Side-chain recognition between a minibinder and a Virgibacillus SLAP domain protein

The target is a SLAP domain-containing protein from Virgibacillus, and the sequence used here may represent a single domain of it.

Target sequence: MKQKLQFEPAWDKTISKRDRREIEQTFDSLISLPKSGIHFSLLRQAKNYQNSLLLTVLIHNRNSEPFVFDNPVLQYRMDDLIFARHAFVFSYTIPKKTSLPWTFIFPAGTYTEQATRLQGKLEIAARLA

The binder is a helical miniprotein of 72 residues.

Starting sequence: NLIERLEKLLEEFMESGFNEELYEEILEVAVELTEEMDKNDESDEDYDDISDAIQAVWTQLQQVAQRKKKKQ

Backbone model:
């Protein structure tokens, strides 16, 4: 079964032509990702007026079964440097073999200034409890 | 300004909880913003800021809606 790019309905109605093209290009270039697991591809990073860090990504479920996010801890990291880490209130099921764009919002105080200047990688952080 | 209006509508939505009328108004403003962006130069320096604002709004609305549904 081939990987599928899917948009949430509201996203689909409100995404600009330029952004759709960029998302589609990123989706096409990430076919080389490992054939299983959950992966994130960074589309954009920015700060908003509330000084929150916005990471817009494609979430890839490369598994042959749906993946359930249940309030994950995510981290934004470059090598051994953790730029941001936050426990998200995020409950969402991503269908099997599906990629989905999403914006994660890291509140002020949960990221370092390096996150605004350097490009890292978003990933699910290990959860011990 | 449409971005400021969008942000204020989101604040009202977060305060009141899920409200279908506010949701539809937010959608209408977001569509209007997107149509304006599609008419303008794609290299406009504000383009990414507007796109990020719209996408962040939808993310937050969906999280609130899902949390309320699950508490039932």
């Amino acid at each position: 079964m081939k990987q599928k790019l899917q948009f949430e309905p509201a996203w689909d109605k409100t995404i600009s032509k330029r952004d759709r093209r960029e998302i589609e290009q990123t989706f096409d270039s990430l076919i080389s990702l490992p054939k299983s697991g959950i992966h994130f591809s960074l589309l954009r990073q920015a700060k908003n007026y509330q000084n929150s860090l916005l990471l817009t990504v494609l979430i890839h479920n490369r598994n042959s079964e749906p993946f359930v996010f249940d309030n994950p801890v995510l981290q934004y990291r470059m090598d051994d440097l953790i730029f941001a880490r936050h426990a998200f209130v995020f409950s969402y099921t991503i269908p099997k073999k599906t990629s989905l764009p999403w914006t994660f919002i890291f509140p002020a105080g949960t990221y370092t200034e390096q996150a605004t200047r350097l490009q890292g990688k978003l990933e699910i952080a290990a959860r011990l409890a | 300004n449409l971005i400021e209006r969008l942000e204020k509508l989101l604040e009202e939505f977060m305060e009141s909880g899920f409200n279908e009328e506010l949701y539809e108004e937010i959608l209408e403003v977001a569509v209007e913003l997107t149509e304006e962006m599609d008419k303008n130069d794609e290299s406009d320096e504000d383009y990414d800021d507007i796109s990020d604002a719209i996408q962040a709004v939808w993310t937050q609305l969906q999280q609130v809606a899902q949390r309320k549904k699950k508490k039932q």

The target site has a helical region, which presents Ala10, Trp11 and Thr14 ahead of a polar stretch from Ser16 to Asp19. Strands contribute Arg44, Leu54, Ser91, Trp102, Thr103 and Ile105, while loops add Tyr49, Val89 and Phe90. The binder meets this surface mainly with its second and third helices.

All structures and binding outcomes described here are computed predictions, with no experimental measurement behind them. Each step modifies the parent sequence, meaning the best design up to that point.

1. Met37Leu and Asp38Leu alter the binder's second helix, where Met37 rests on target Ser16 and Asp38 touches target Lys17 and hydrogen-bonds to its backbone. Once the pair is introduced, the predicted interaction weakens sharply, and both are discarded. No reliable bound arrangement emerges. Leucine may suit this polar edge poorly, but neither substitution can be singled out.

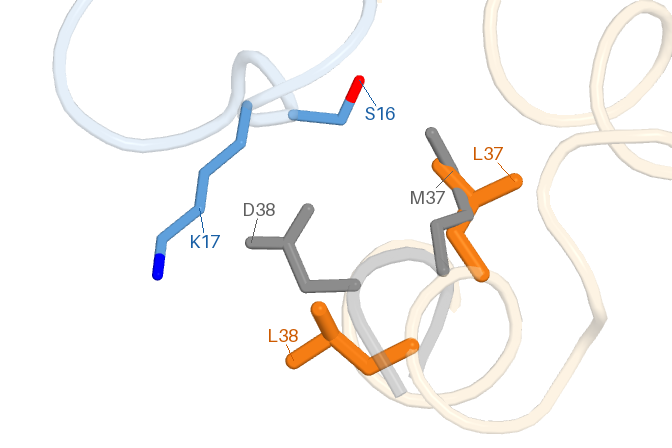
Met37Leu and Asp38Leu beside target Ser16 and Lys17, with old side chains in gray, new ones in orange and target residues in blue. Only one of the repeated predictions is pictured each time, with dashes for its possible hydrogen bonds; the text counts only contacts that most of the models share.

2. Ala30Ile enlarges a second-helix residue that lies against target Thr14. Judged against the parent sequence, it confers essentially no change in predicted binding and is not kept. Isoleucine meets the same threonine, so the extra bulk seems to fit without finding a new partner.

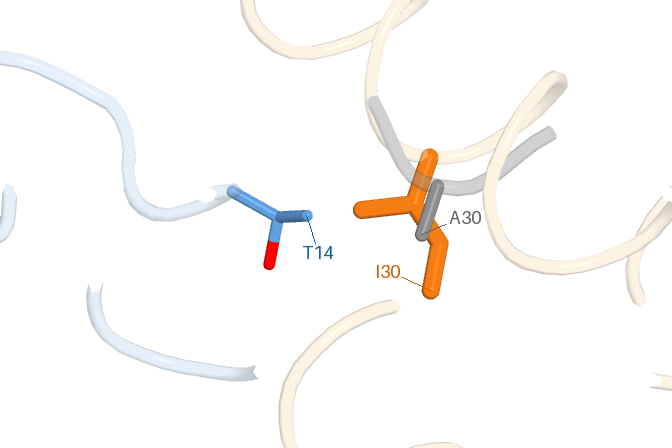
Ala30Ile beside target Thr14.

3. Ala56Ile replaces a third-helix alanine that only grazes target Leu54 and Ile105. The variant roughly ties with the parent sequence on predicted affinity and is set aside. Ile56 packs against target Asn48 and Leu54, and binder Gln55 gains hydrogen bonds. Losses elsewhere, including the bond from binder Ser51 to target Asp19, may offset these gains.

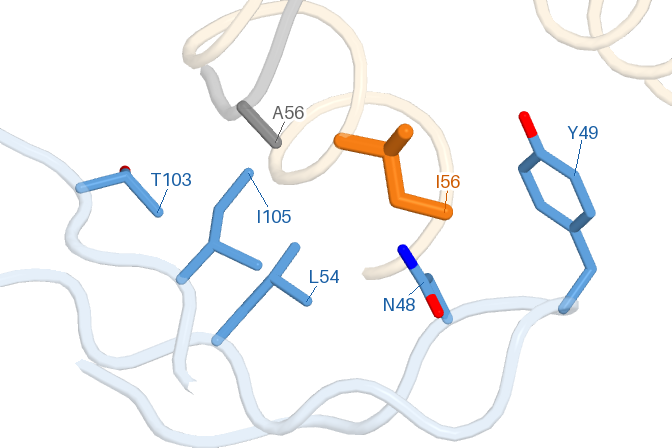
Ala56Ile among target Asn48, Tyr49, Leu54, Thr103 and Ile105.

4. Glu7Arg reverses the charge of a first-helix residue in contact with target Tyr49. All told, the variant is predicted to bind more strongly, and it becomes the parent sequence. Arg7 touches the same tyrosine, so the contacts alone do not explain the gain. A positive guanidinium group may be a better partner for the aromatic ring than a carboxylate.

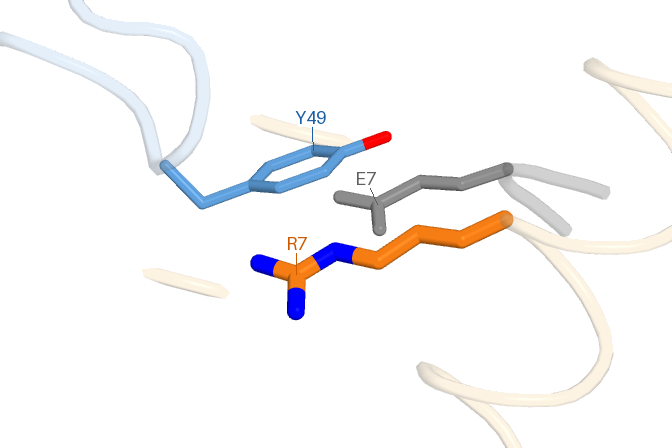
Glu7Arg beside target Tyr49.

5. Glu32Gln neutralizes a second-helix residue that has no lasting contact with the target. Once it is introduced, the modelled interaction persists almost unaltered, and the parent sequence stands. Gln32 also finds no partner, which suggests that this charge matters little to recognition.

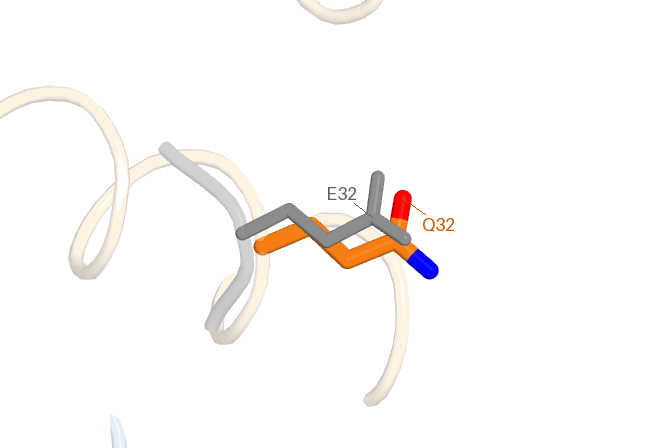
Glu32Gln, with no target residue near enough to show.

6. Tyr23Met removes a second-helix ring that brushes target Ala10. Judged against the parent sequence, it confers no appreciable change in computed binding and is dropped. Met23 does not engage the target, and the old contact was probably too marginal to be missed.

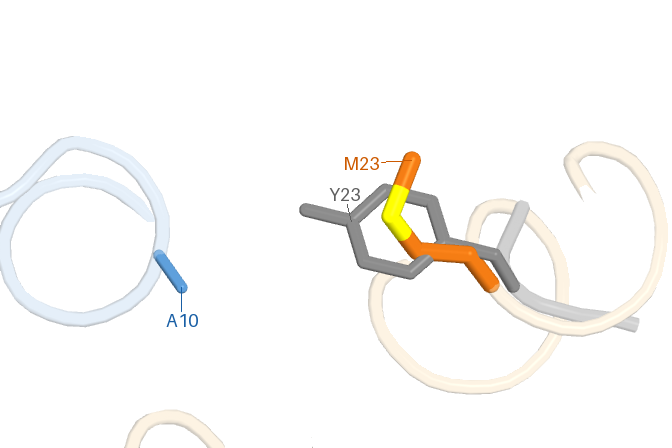
Tyr23Met near target Ala10.

7. Thr34Tyr changes a second-helix residue that nestles against target Thr14, Ile15 and Ser16 and hydrogen-bonds to the Thr14 backbone. The variant loses heavily on predicted affinity, so threonine stays. The binder can no longer be placed with confidence. A large ring probably cannot fit where a small hydroxyl-bearing side chain approaches the target's main chain.

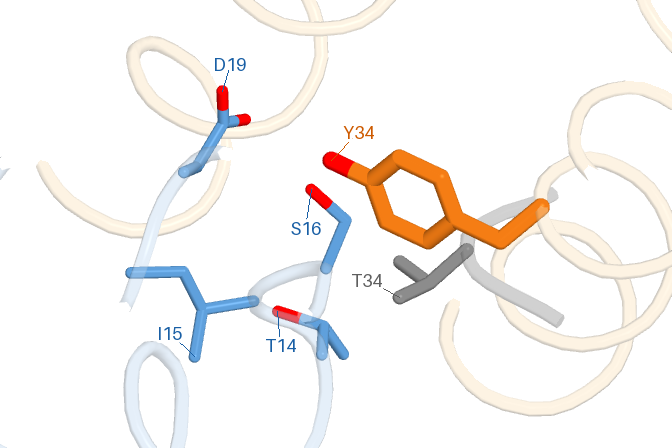
Thr34Tyr with target Thr14, Ile15, Ser16 and Asp19.

8. Thr34Pro replaces the same threonine, with its hold on target Thr14 through Ser16, by a compact cyclic residue. All told, this variant is expected to bind far more weakly and is rejected. Again there is no dependable model of the complex. Proline lacks both the hydroxyl and a backbone amide hydrogen, so it may forfeit the hydrogen bond and distort the helix.

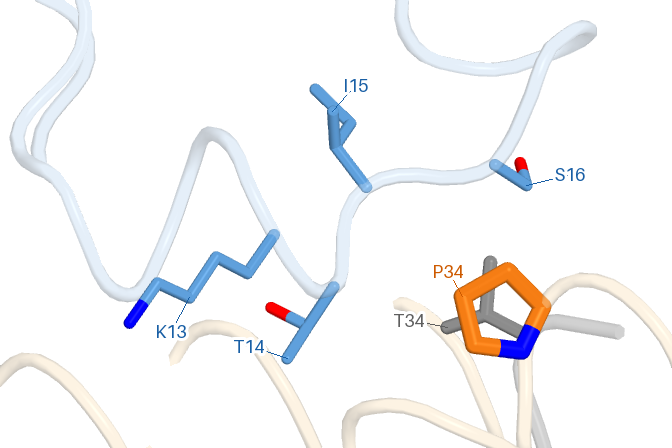
Thr34Pro with target Lys13, Thr14, Ile15 and Ser16.

9. Asp48Leu and Ser51Val make two third-helix positions nonpolar. Binder Asp48 forms salt bridges with target Arg18 and Arg44, while Ser51 hydrogen-bonds to target Asp19. Once both are introduced, the predicted interaction weakens greatly, and neither is kept. The bound geometry becomes uncertain. Hydrocarbon side chains plausibly leave these target charges without partners, although each substitution's share is unknown.

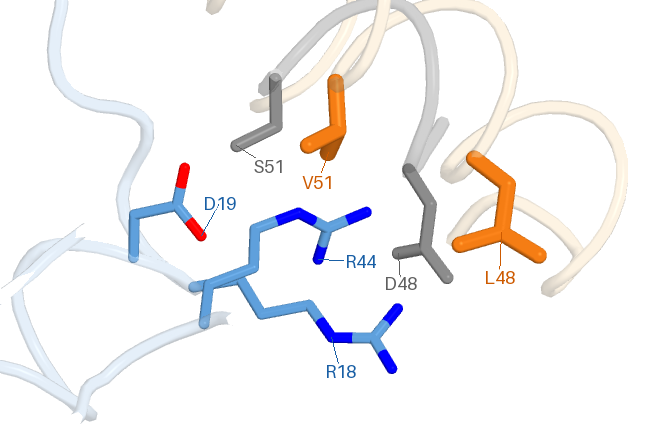
Asp48Leu and Ser51Val with target Arg18, Asp19 and Arg44.

10. Asp38Ser shortens the binder residue that touches target Ser16 and Lys17 and bonds to the Lys17 backbone. Judged against the parent sequence, it confers little change in predicted binding and is not adopted. Ser38 holds no persistent contact, so the aspartate's hydrogen bond appears dispensable. Its loss alone is therefore unlikely to explain step 1.

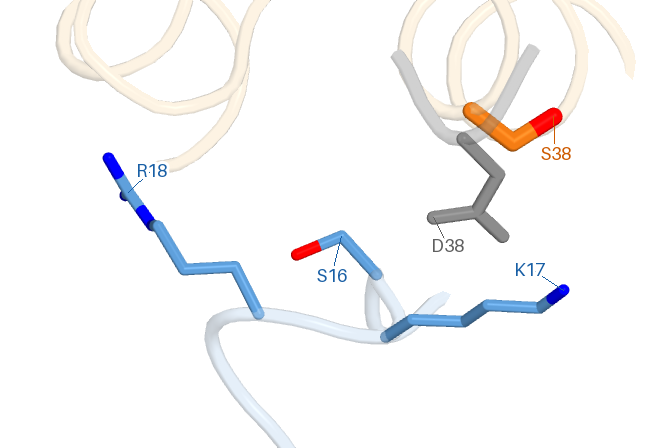
Asp38Ser beside target Ser16, Lys17 and Arg18.

11. Asp38His and Asp44Ala remove two binder carboxylates, the first lying against target Ser16 and Lys17, the second on the third helix without a regular target partner. The variant loses badly on computed affinity and is discarded. It yields no trustworthy bound structure. Since serine is tolerated at position 38, bulk there may be the difficulty, as with leucine, but an effect of Asp44Ala cannot be excluded.

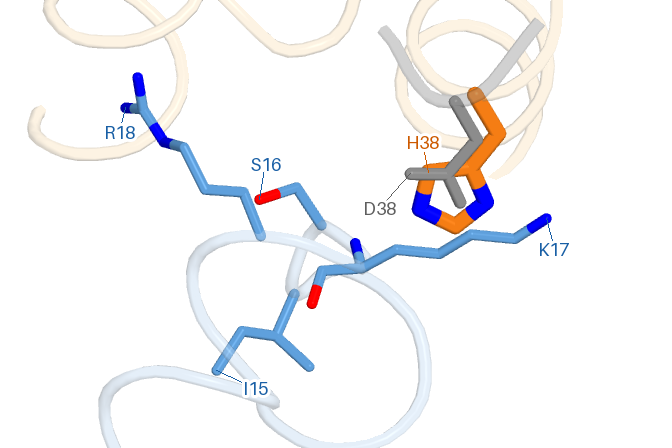
Asp38His with target Ile15, Ser16, Lys17 and Arg18.

12. Gln60Asn trims one methylene from a third-helix residue in glancing contact with target Ile105. All told, the variant is predicted to bind more weakly, and glutamine remains. Asn60 still skims that isoleucine, while binder Asp52 stops packing against target Arg44. These small shifts offer no clear explanation, though asparagine's lower helix propensity may contribute.

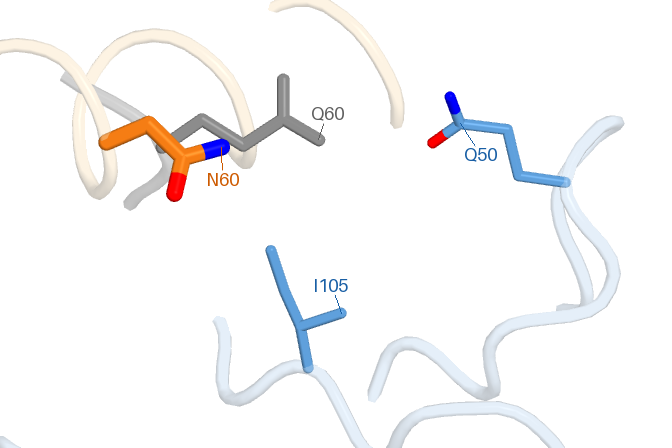
Gln60Asn near target Gln50 and Ile105.

13. Gln63Glu puts a charge on a third-helix residue that just reaches target Val89. Once it is introduced, the predicted interaction strengthens greatly, and Glu63 joins Arg7 in the parent sequence. Binder Glu63 and Arg67 now pack against that valine, and binder Gln62 bonds to its backbone. Binder Gln55 trades hydrogen bonds with target Asp19 and Thr56 for one with target Arg44. Glu63 makes no salt bridge to the target, so the benefit may come from closer seating of the helix.

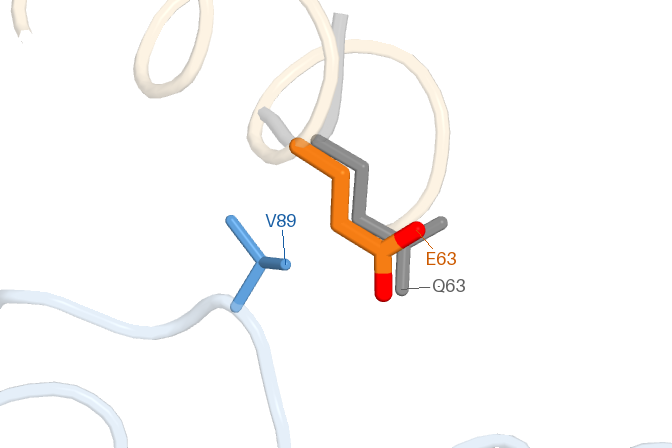
Gln63Glu beside target Val89.

14. Thr59Phe replaces a third-helix residue that lies against target Trp102 and Ile105 and hydrogen-bonds to the backbone of target Thr103. Against the parent sequence, the variant loses by a wide margin on predicted affinity and is rejected. Phe59 keeps the nonpolar partners and adds target Phe88 and Phe104, but the backbone bond disappears, as does that from binder Gln62 to target Val89. Extra hydrophobic contact apparently cannot replace a close polar fit.

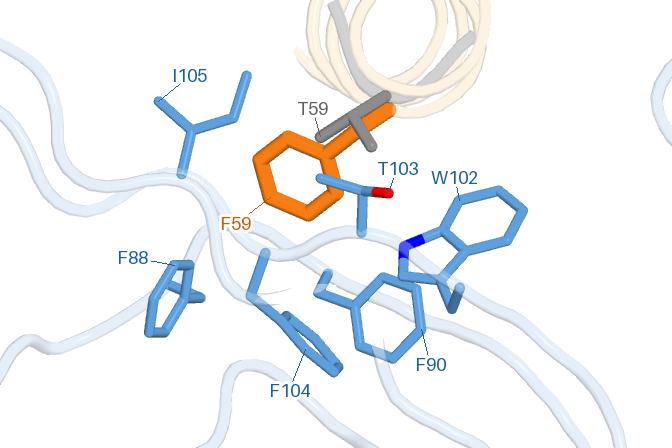
Thr59Phe among target Phe88, Phe90, Trp102, Thr103, Phe104 and Ile105.

15. Trp58Ala removes a third-helix indole that covers target Ala10, Trp11 and Thr14 and hydrogen-bonds to the last. All told, the variant is expected to bind more weakly, and the parent sequence is retained. Ala58 still reaches target Ala10 and Trp11 but loses Thr14. Binder Leu27 and Ile54 pick up contacts on this patch, seemingly without making up for the ring.

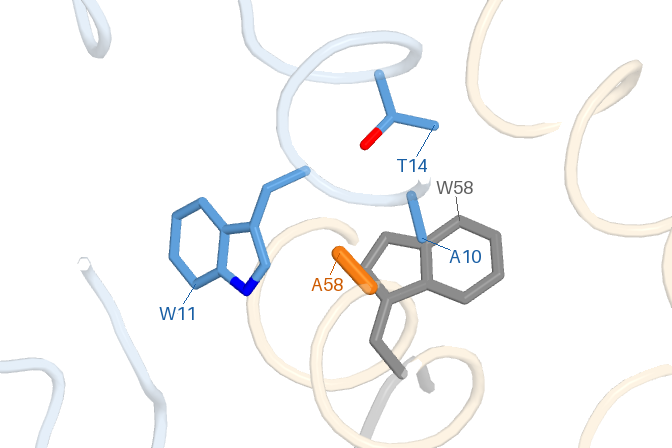
Trp58Ala with target Ala10, Trp11 and Thr14.

16. Trp58Ala is now paired with Gln62His. In the parent sequence, Trp58 covers target Ala10, Trp11 and Thr14, while Gln62, one turn along, touches target Trp102 and bonds to the backbone of target Val89. The pair confers improved predicted binding, and both are carried forward. His62 packs against target Phe90, Ser91 and Trp102 and bonds to the Ser91 backbone, while Ala58 meets target Trp11 and Trp102. Comparison with step 15 credits the histidine, whose ring probably suits these aromatic neighbours. Whether it needs the room left by alanine is untested.

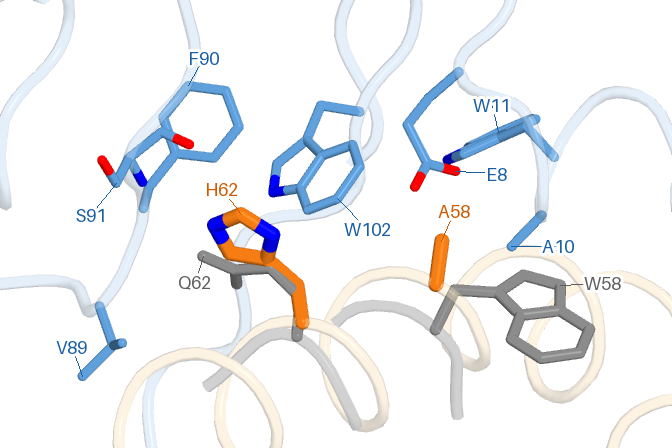
Trp58Ala and Gln62His with target Ala10, Trp11, Val89, Phe90, Ser91 and Trp102.

17. Lys70Arg changes a residue near the binder's C-terminus that lightly touches target Asn71. Once it is introduced, the computed interaction persists much as before, so lysine stays. Arg70 forms a salt bridge with target Asp70, but such a peripheral ion pair may gain little in competition with water.

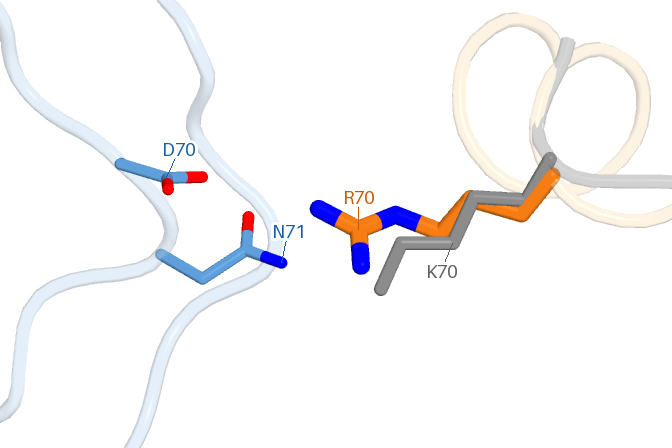
Lys70Arg near target Asp70 and Asn71.

18. Glu12Lys reverses a first-helix charge that makes no sustained contact with the target. The variant about ties with the parent sequence on predicted affinity and is not kept. Lys12 is equally unengaged, which suggests that the gain at binder position 7 is local and does not reflect a general preference for positive charge.

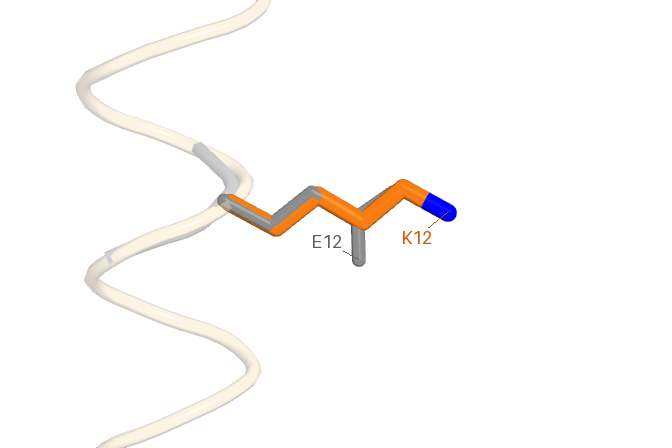
Glu12Lys, with no target residue close enough to appear.

19. Ile54Arg puts a long, charged side chain where a third-helix isoleucine leans on target Thr14. All told, the variant is predicted to bind more weakly and is discarded. Arg54 touches target Thr14 and Ile15 and forms a salt bridge with target Asp19, while binder Gln60 loses target Ile105. The cost of stripping water from arginine may outweigh the new ion pair.

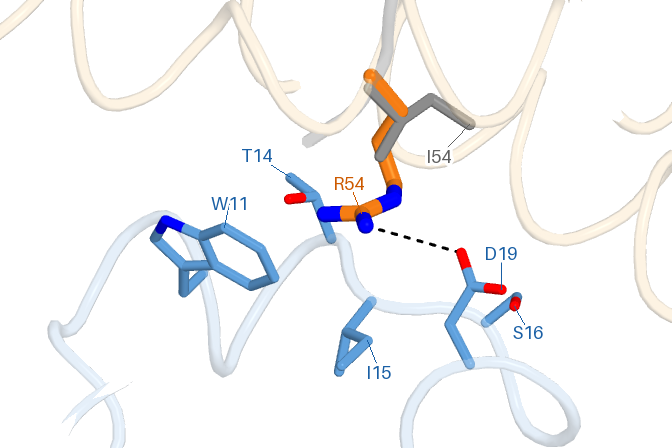
Ile54Arg with target Trp11, Thr14, Ile15, Ser16 and Asp19.

The best design is that of step 16, which carries Glu7Arg, Trp58Ala, Gln62His and Gln63Glu. It is predicted to bind far better than the starting design, and its interface is modelled with confidence.

Final sequence: NLIERLRKLLEEFMESGFNEELYEEILEVAVELTEEMDKNDESDEDYDDISDAIQAVATQLHEVAQRKKKKQ

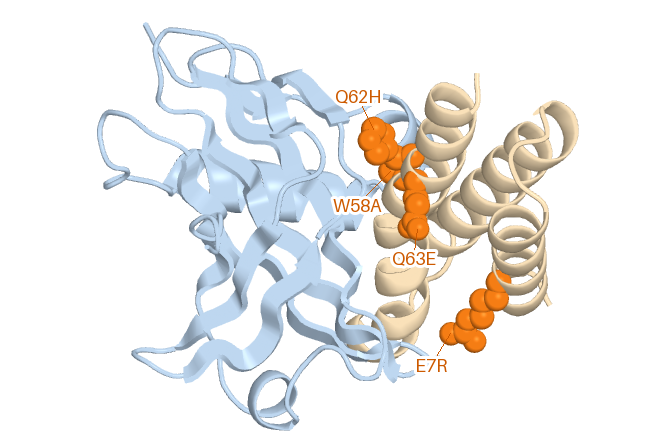
The final complex, with the target in pale blue, the binder in pale orange and side chains that differ from the start as orange spheres.

The predictions favor a binder whose third helix carries most of the interface. It is best served by threonine at position 59 against the backbone of target Thr103, glutamine at 60 beside target Ile105, and glutamate at 63 against target Val89. Histidine at 62 suits target Phe90, Ser91 and Trp102, and alanine at 58 is favored only in its company. Binder Asp48 and Ser51, tested only together, supply polar partners for target Arg44 and Asp19. On the other helices, the predictions favor a small threonine at 34 against target Thr14 and arginine at 7 against target Tyr49.

They disfavor aromatic bulk at binder positions 34 and 59, proline at 34, arginine at 54, asparagine at 60 and a nonpolar pair at 48 and 51. Larger residues at 38 are suspect, though never tested alone. Additional contacts are an unreliable guide on this surface, since new salt bridges and broader hydrophobic packing can leave predicted binding unchanged or weaker.